A histidine, the first of an adjacent pair on a leucine-rich helix, stood at the heart of this site, where several binder side chains met. The target was a DUF3038 domain-containing protein from Cyanobacteriota, possibly just one domain of it, and the design was a 73-residue helical minibinder. The structures and outcomes here were computed with a structural model, so they are plausible predictions that no experiment has checked.

Target: MLSEQDLQELESTLLPALERHHLRLLAHSLRCLQQAAQGSTAMPAQEGLMTWAQQQPNLAVDPTFIPVLVEQLAKAAVQLEAIGVDAGKAPLALEISDLVRWGQQQADQRIGDTLKPPEH

Starting binder: SLREEARRMIEELKAAVDSLLNRTGASEEVRRYAEDLIRALREAFARGEYEEVIYAVKFHSVAIAIEVYFPAQ

Predicted structure:
Amino acid sequence: MLSEQDLQELESTLLPALERHHLRLLAHSLRCLQQAAQGSTAMPAQEGLMTWAQQQPNLAVDPTFIPVLVEQLAKAAVQLEAIGVDAGKAPLALEISDLVRWGQQQADQRIGDTLKPPEH
Amino acid sequence: SLREEARRMIEELKAAVDSLLNRTGASEEVRRYAEDLIRALREAFARGEYEEVIYAVKFHSVAIAIEVYFPAQ
Repeated sequence: MLSEQDLQELESTLLPALERHHLRLLAHSLRCLQQAAQGSTAMPAQEGLMTWAQQQPNLAVDPTFIPVLVEQLAKAAVQLEAIGVDAGKAPLALEISDLVRWGQQQADQRIGDTLKPPEH
Repeated sequence: SLREEARRMIEELKAAVDSLLNRTGASEEVRRYAEDLIRALREAFARGEYEEVIYAVKFHSVAIAIEVYFPAQ
């Protein structure tokens, strides 16, 4: 799962708060997806995500969360695939540094595009 | 209206998060993360970024539960 080093990388960014939270949620999702894939580079299908989630001992106290988590992981997988295309990597080969770089690029493009007079 | 929808979604997320944190006895670190997320959403709402708030609430709907059940090492 996320390490203390992973968190330091994510928190050291100069992103706006919601973008930092978005990036952290993607990073958590990436770690879950990598674990569910068990070393495969293939993105797990929803049935594989469900099986993996049902095997997580830390979810046993809240089994109604399992389908909700699976849906979130499926959404994150779509975004991670897009980030992987941008980075020239398989999505499950992405690292936290790749996510941070992508997030900075998105923020830099937005800052460059929005250095204009305020909206009327 | 997008404004009323965004406002309602923030308050519903906060209520769900408060309930989760209380029943799980979440750590101080997770509580601070949750407070920061809600604050960021309210700041975006104050800037009139209603569509962004709605998207963020939906995307982050499970973020705090993930922090609770999959704590960082």

The binder's second helix lay against target Leu18 and that histidine, His21. Its third helix ran past target Leu25, His28 and Phe65, and its tail reached the target's N-terminus. All swaps were in the binder, and the starting design was the initial running best.

Glu67Arg/Tyr69Leu, both in the third helix, reduced predicted binding. Binder Glu67 had formed a salt bridge with target Arg24 and a hydrogen bond with His28; arginine lost both and set two positive charges together. Leucine gave up the tyrosine's contacts with target Asp62 and Phe65. Either swap could have been costly.

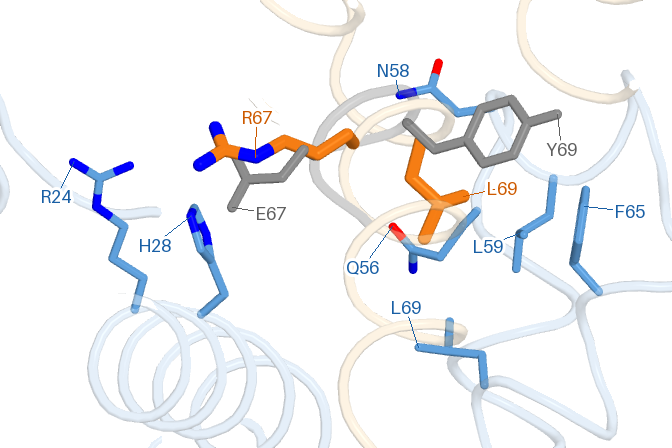
Glu67Arg/Tyr69Leu near target Arg24, His28, Leu59 and Phe65, with old side chains gray, new ones orange and target residues blue. The close-ups each come from a single predicted structure, whose polar contacts are dashed; only those that persist from model to model count as bonds in the text.

Arg23Leu, in the first helix, left predicted binding unchanged. The arginine had only grazed target Asp62 and the leucine found no lasting partner, so little seemed to depend on this position.

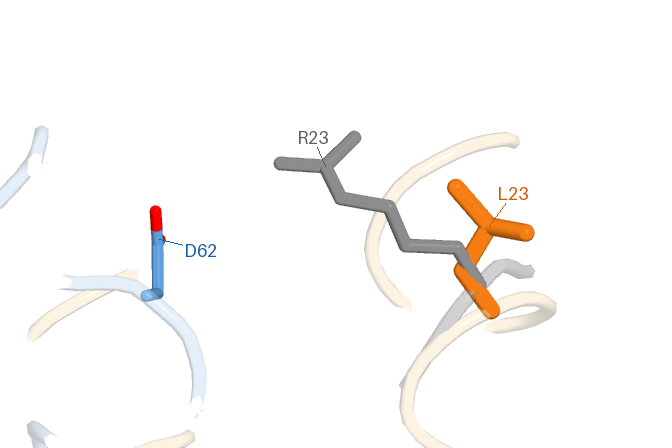
Arg23Leu beside target Asp62.

Phe70Asn, in the tail, also scored about level. The phenylalanine had nestled among target Met1, Trp52, Gln56, Asn58, Leu59 and Leu69, whereas asparagine kept only Met1. The contacts did not explain why so much packing was dispensable.

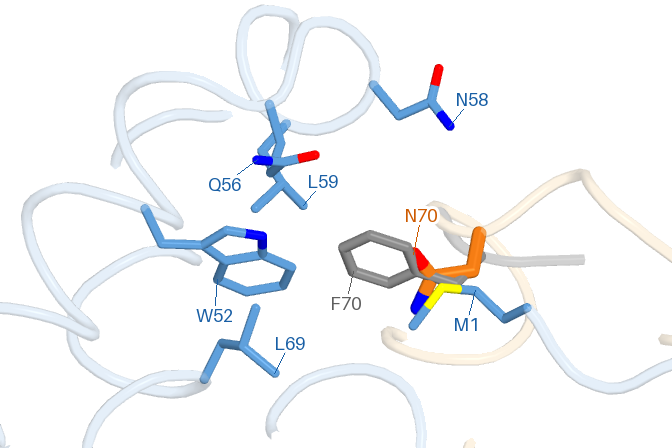
Phe70Asn among target Met1, Trp52, Leu59 and Leu69.

Leu41Gln/Lys58Asn/Ile66Phe made no real difference to predicted binding. In the second helix, glutamine still leaned on target Leu18. In the third, binder residue 58 lost only a glancing contact, while phenylalanine added target Leu25 and Cys32 to the isoleucine's partners, His28 and Leu69. Some packing disappeared elsewhere, perhaps offsetting that gain.

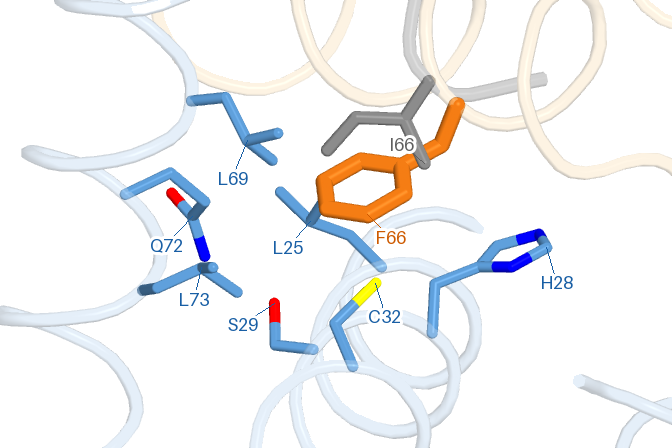
Ile66Phe with target Leu25, His28, Cys32 and Leu69.

Arg23Leu/Tyr69Leu was predicted to weaken binding. Leucine at binder position 69 kept the backbone hydrogen bond to target Asn58 and touched Leu59 and Phe65, but had no hydroxyl to offer Asp62. Since Arg23Leu alone had been neutral, losing the tyrosine was the likely cause.

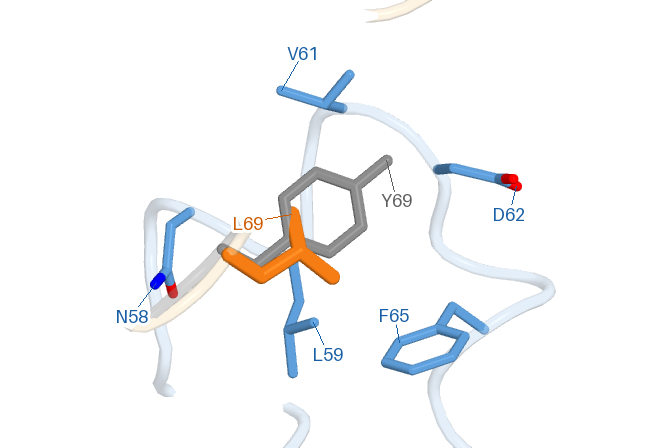
Tyr69Leu near target Asn58, Leu59, Asp62 and Phe65.

With Phe70His, predicted binding held steady. The smaller ring retained target Met1, Trp52, Gln56 and Leu59 and gained hydrogen bonds to His28. Meanwhile binder Tyr33 and Asp36 lost theirs to target His21, so the changes may have cancelled.

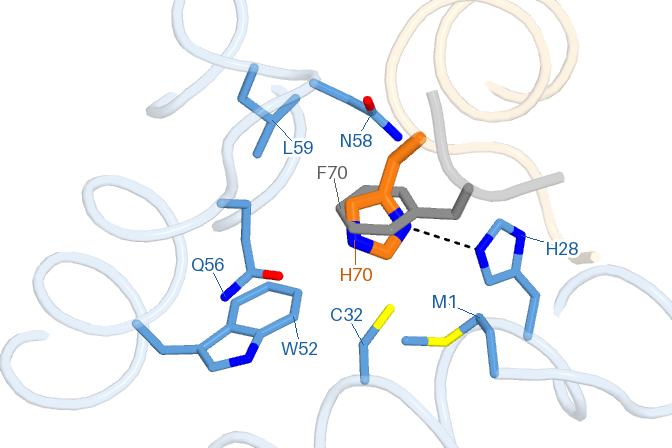
Phe70His with target Met1, His28, Trp52 and Leu59.

Asp36Val/Ile66Leu/Tyr69Leu was far inferior by the score, and the model could not place the binder reliably. Valine could not reproduce the hydrogen bond from binder Asp36, in the second helix, to target His21, and the tyrosine was missing again. Losing two polar anchors might have been too much, but there were no trustworthy contacts to confirm it.

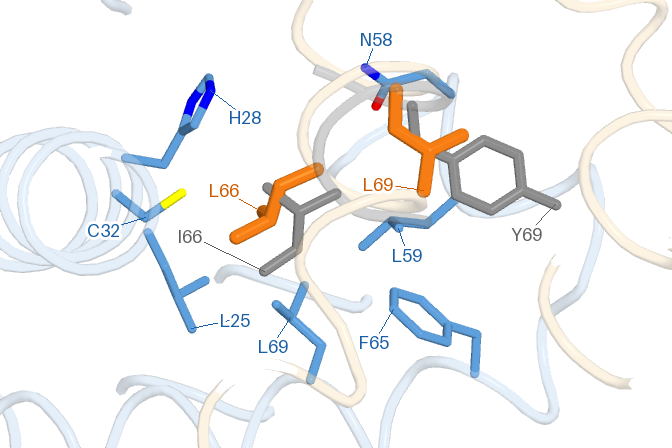
Ile66Leu and Tyr69Leu near target His28, Leu59, Phe65 and Leu69.

Tyr69Arg/Ala72Gly was predicted to bind worse. Arginine made a salt bridge with target Asp62 and still reached Leu59 and Phe65, though a flexible chain may suit those hydrophobic neighbours less than a ring. In the tail, glycine lost most of the alanine's packing against target Leu2 and Leu7, so the blame could not be assigned.

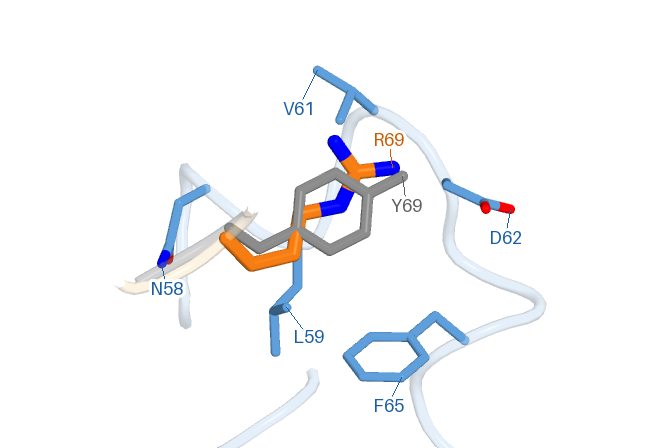
Tyr69Arg beside target Leu59, Asp62 and Phe65.

Asp36Glu had no appreciable effect on predicted binding. The longer acid stayed against target His21 but traded its hydrogen bond there for a salt bridge with Arg20, apparently an even exchange.

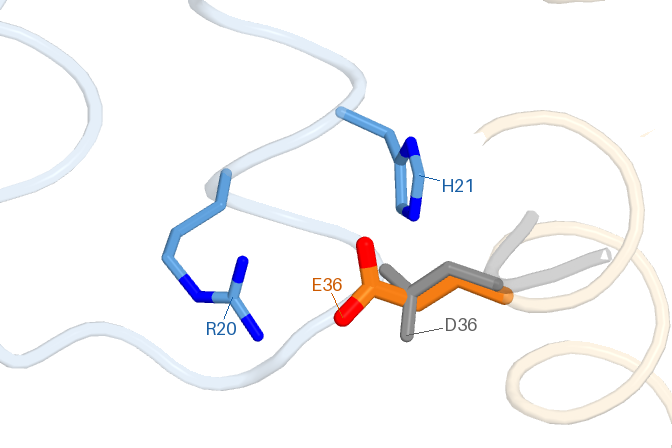
Asp36Glu between target Arg20 and His21.

Ala65Glu, in the third helix, was likewise neutral by the score. Glutamate kept the alanine's contact with target Phe65 while bringing a like charge near Asp62. Perhaps solvent screened the repulsion.

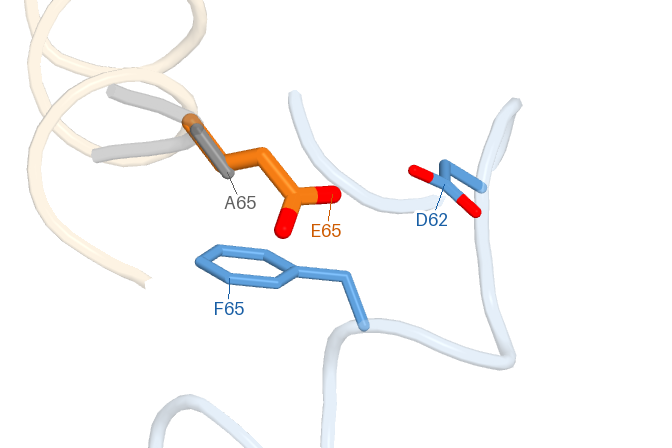
Ala65Glu next to target Asp62 and Phe65.

For Ile66Tyr/Tyr69Asn, predicted binding was reduced. The new tyrosine added packing on target Leu25 and Gln72 and a hydrogen bond to Ser29, but the short asparagine no longer reached Asp62. Earlier variants made the lost tyrosine the stronger suspect, although the swaps were not separated.

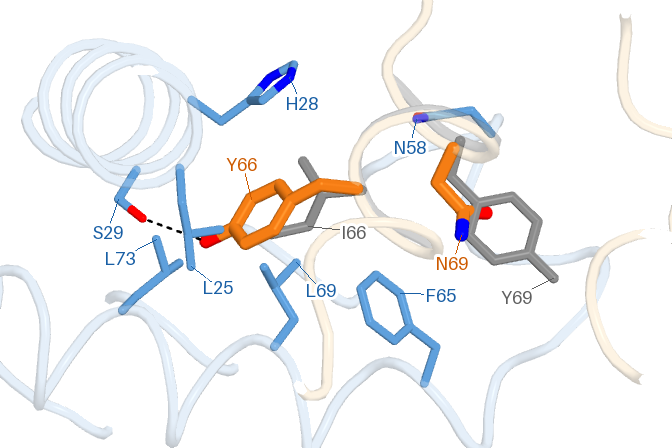
Ile66Tyr/Tyr69Asn with target Leu25, Ser29, Asn58 and Phe65.

Phe70Trp proved inferior by the score. Tryptophan kept all the phenylalanine's partners and added target Cys32, so the contacts alone gave no reason. Given that asparagine and histidine were tolerated, the indole may have been too bulky.

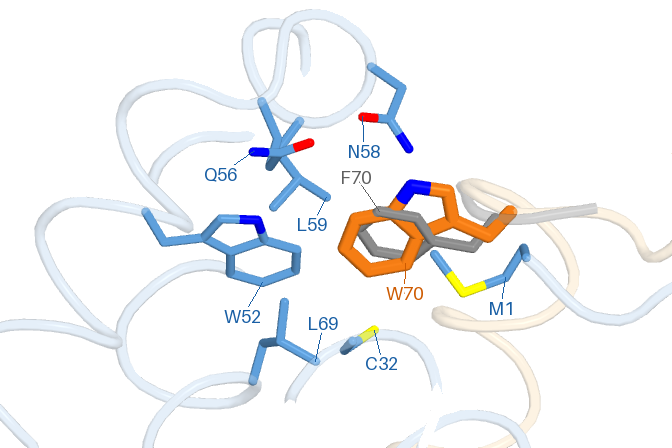
Phe70Trp among target Met1, Cys32, Trp52 and Leu59.

Glu67Arg/Phe70Lys was predicted to bind much worse, with no dependable placement on the target. The pair removed the acidic partner of target Arg24 and introduced a charge where phenylalanine had sat among largely hydrophobic residues. Both were plausible liabilities, but neither was isolated.

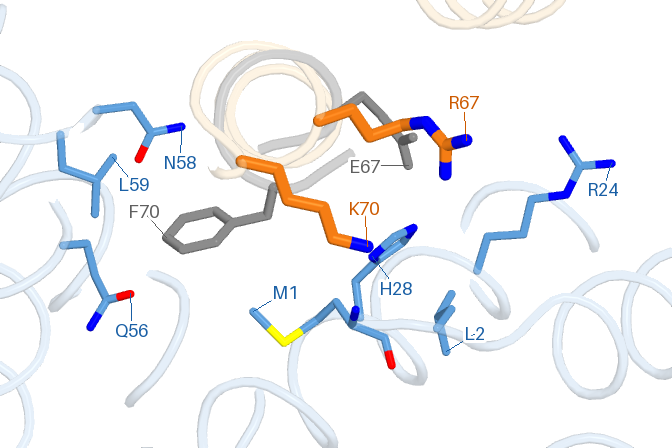
Glu67Arg/Phe70Lys near target Met1, Arg24, His28 and Leu59.

Ala40Gly/Tyr55Asn left predicted binding much as it was. Glycine loosened the second helix's contact with target Ala17 and Leu18, and asparagine in the third gave up only faint contacts with target His22 and Gln79. A new salt bridge from binder Asp36 to target Arg20 may have compensated.

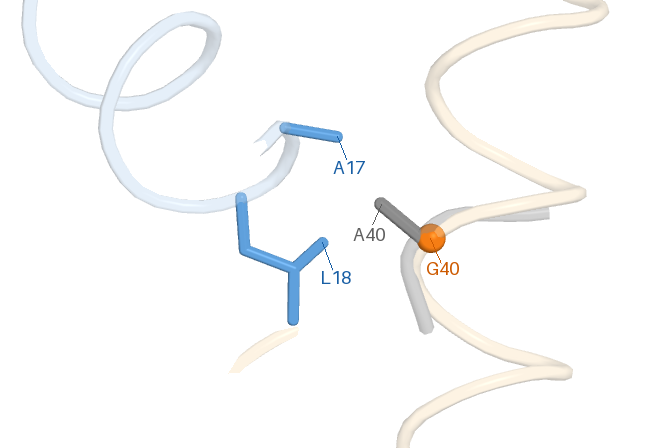
Ala40Gly opposite target Ala17 and Leu18.

His60Leu, in the third helix, improved predicted binding and became the running best. The binder's histidine had lain against target His21, His22 and Leu25, with no hydrogen bond to them. Leucine packed against His21 and Leu25, probably covering the same patch without the cost of burying polar nitrogens.

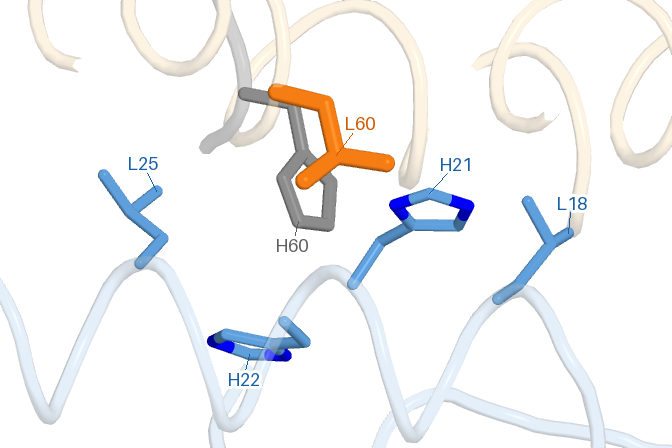
His60Leu facing target Leu18, His21, His22 and Leu25.

Ser19Asp/Ala56Tyr/Ile66Leu, added to that design, was predicted to strengthen binding and was carried forward too. Binder residue 19, in the first helix, stayed clear of the target, and leucine kept the isoleucine's contacts with target His28 and Leu69. In the third helix, tyrosine lay against target Leu18 and His22, where alanine had scarcely reached Leu18. That filling was an appealing explanation, though no swap could claim the gain alone.

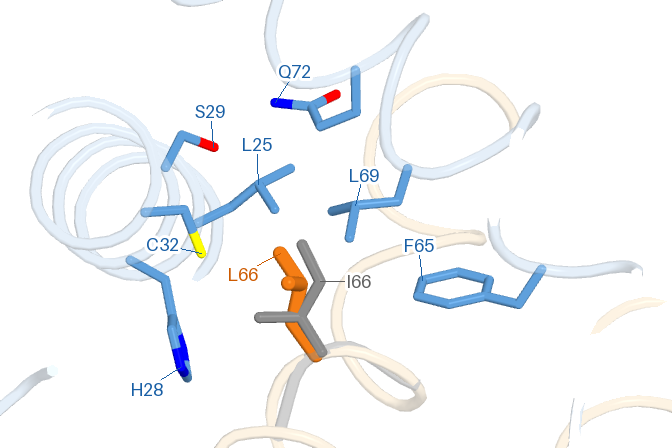
Ile66Leu with target Leu25, His28 and Leu69.

Tyr56Asn scored on a par with the new running best and was not kept. Asparagine preserved the contacts with target Leu18 and His22 and added a hydrogen bond to His22. Reaching those residues seemed not to require a ring.

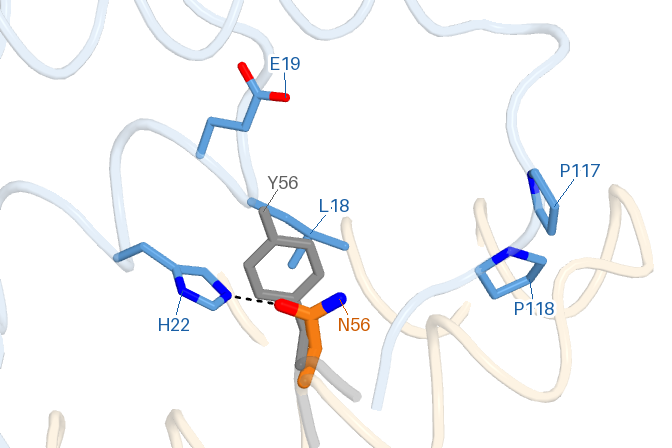
Tyr56Asn beside target Leu18 and His22.

Glu29Asp/Leu60Arg/Leu66Val sharply reduced predicted binding. The second-helix acid lost only a marginal contact with target Leu7. Arginine, however, lost target Leu25 and brought a charge against His21 and His22, while the shorter valine kept His28 but let go of target Leu69. Together, those two swaps probably undermined the hydrophobic centre of the interface.

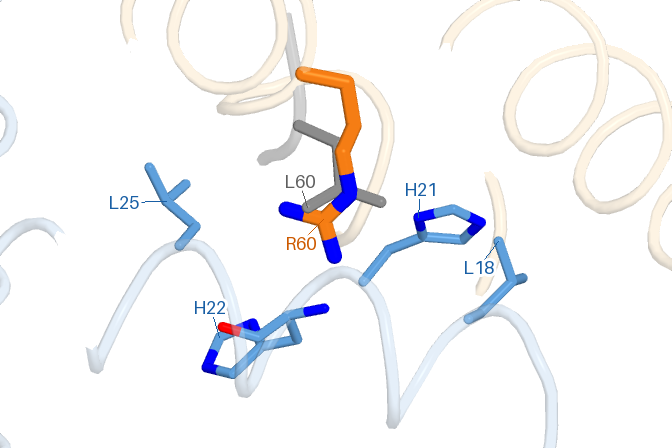
Leu60Arg against target Leu18, His21, His22 and Leu25.

Phe59Ile/Ala63Leu, both in the third helix, was superior by the score and became the running best. Isoleucine maintained the phenylalanine's contact with target His22. Where alanine had only brushed target Leu25, leucine packed against His21, Arg24 and Leu25, although binder Asp36 lost its hold on His21. Fuller packing on this target helix was a likely benefit, but the two swaps were only tested together.

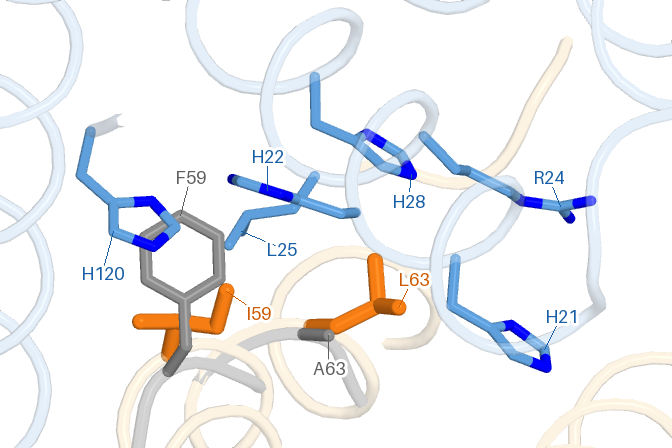
Phe59Ile/Ala63Leu along target His21, His22, Arg24 and Leu25.

That design was the best overall. It carried Ser19Asp/Ala56Tyr/Phe59Ile/His60Leu/Ala63Leu/Ile66Leu and was predicted to bind far better than the start, with a confidently modelled interface.

Final binder: SLREEARRMIEELKAAVDDLLNRTGASEEVRRYAEDLIRALREAFARGEYEEVIYYVKILSVLIALEVYFPAQ

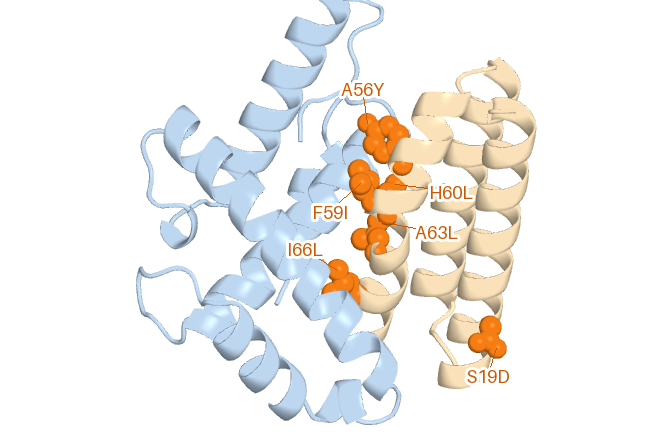
The final complex, with the target pale blue, the binder pale orange and the side chains that differ from the start shown as orange spheres.

The predictions favored aliphatic packing from the binder's third helix onto the target's histidine-bearing helix. Leucine at binder position 60, against target His21 and Leu25, was the one improvement isolated. Leucines at binder 63 and 66 and isoleucine at 59 extended that surface in successful combinations, while tyrosine or asparagine at 56 covered target Leu18 and His22. Around this core, the predictions favored keeping binder Glu67, paired with target Arg24 and His28, and binder Tyr69, with its ring on target Leu59 and Phe65 and its hydroxyl toward Asp62. Binder position 36 accepted either acid, and position 70 accepted phenylalanine, histidine or asparagine. The predictions argued against tryptophan at binder 70 and, on evidence from combined swaps, against replacing Tyr69 or putting positive charge at binder 60, 67 or 70.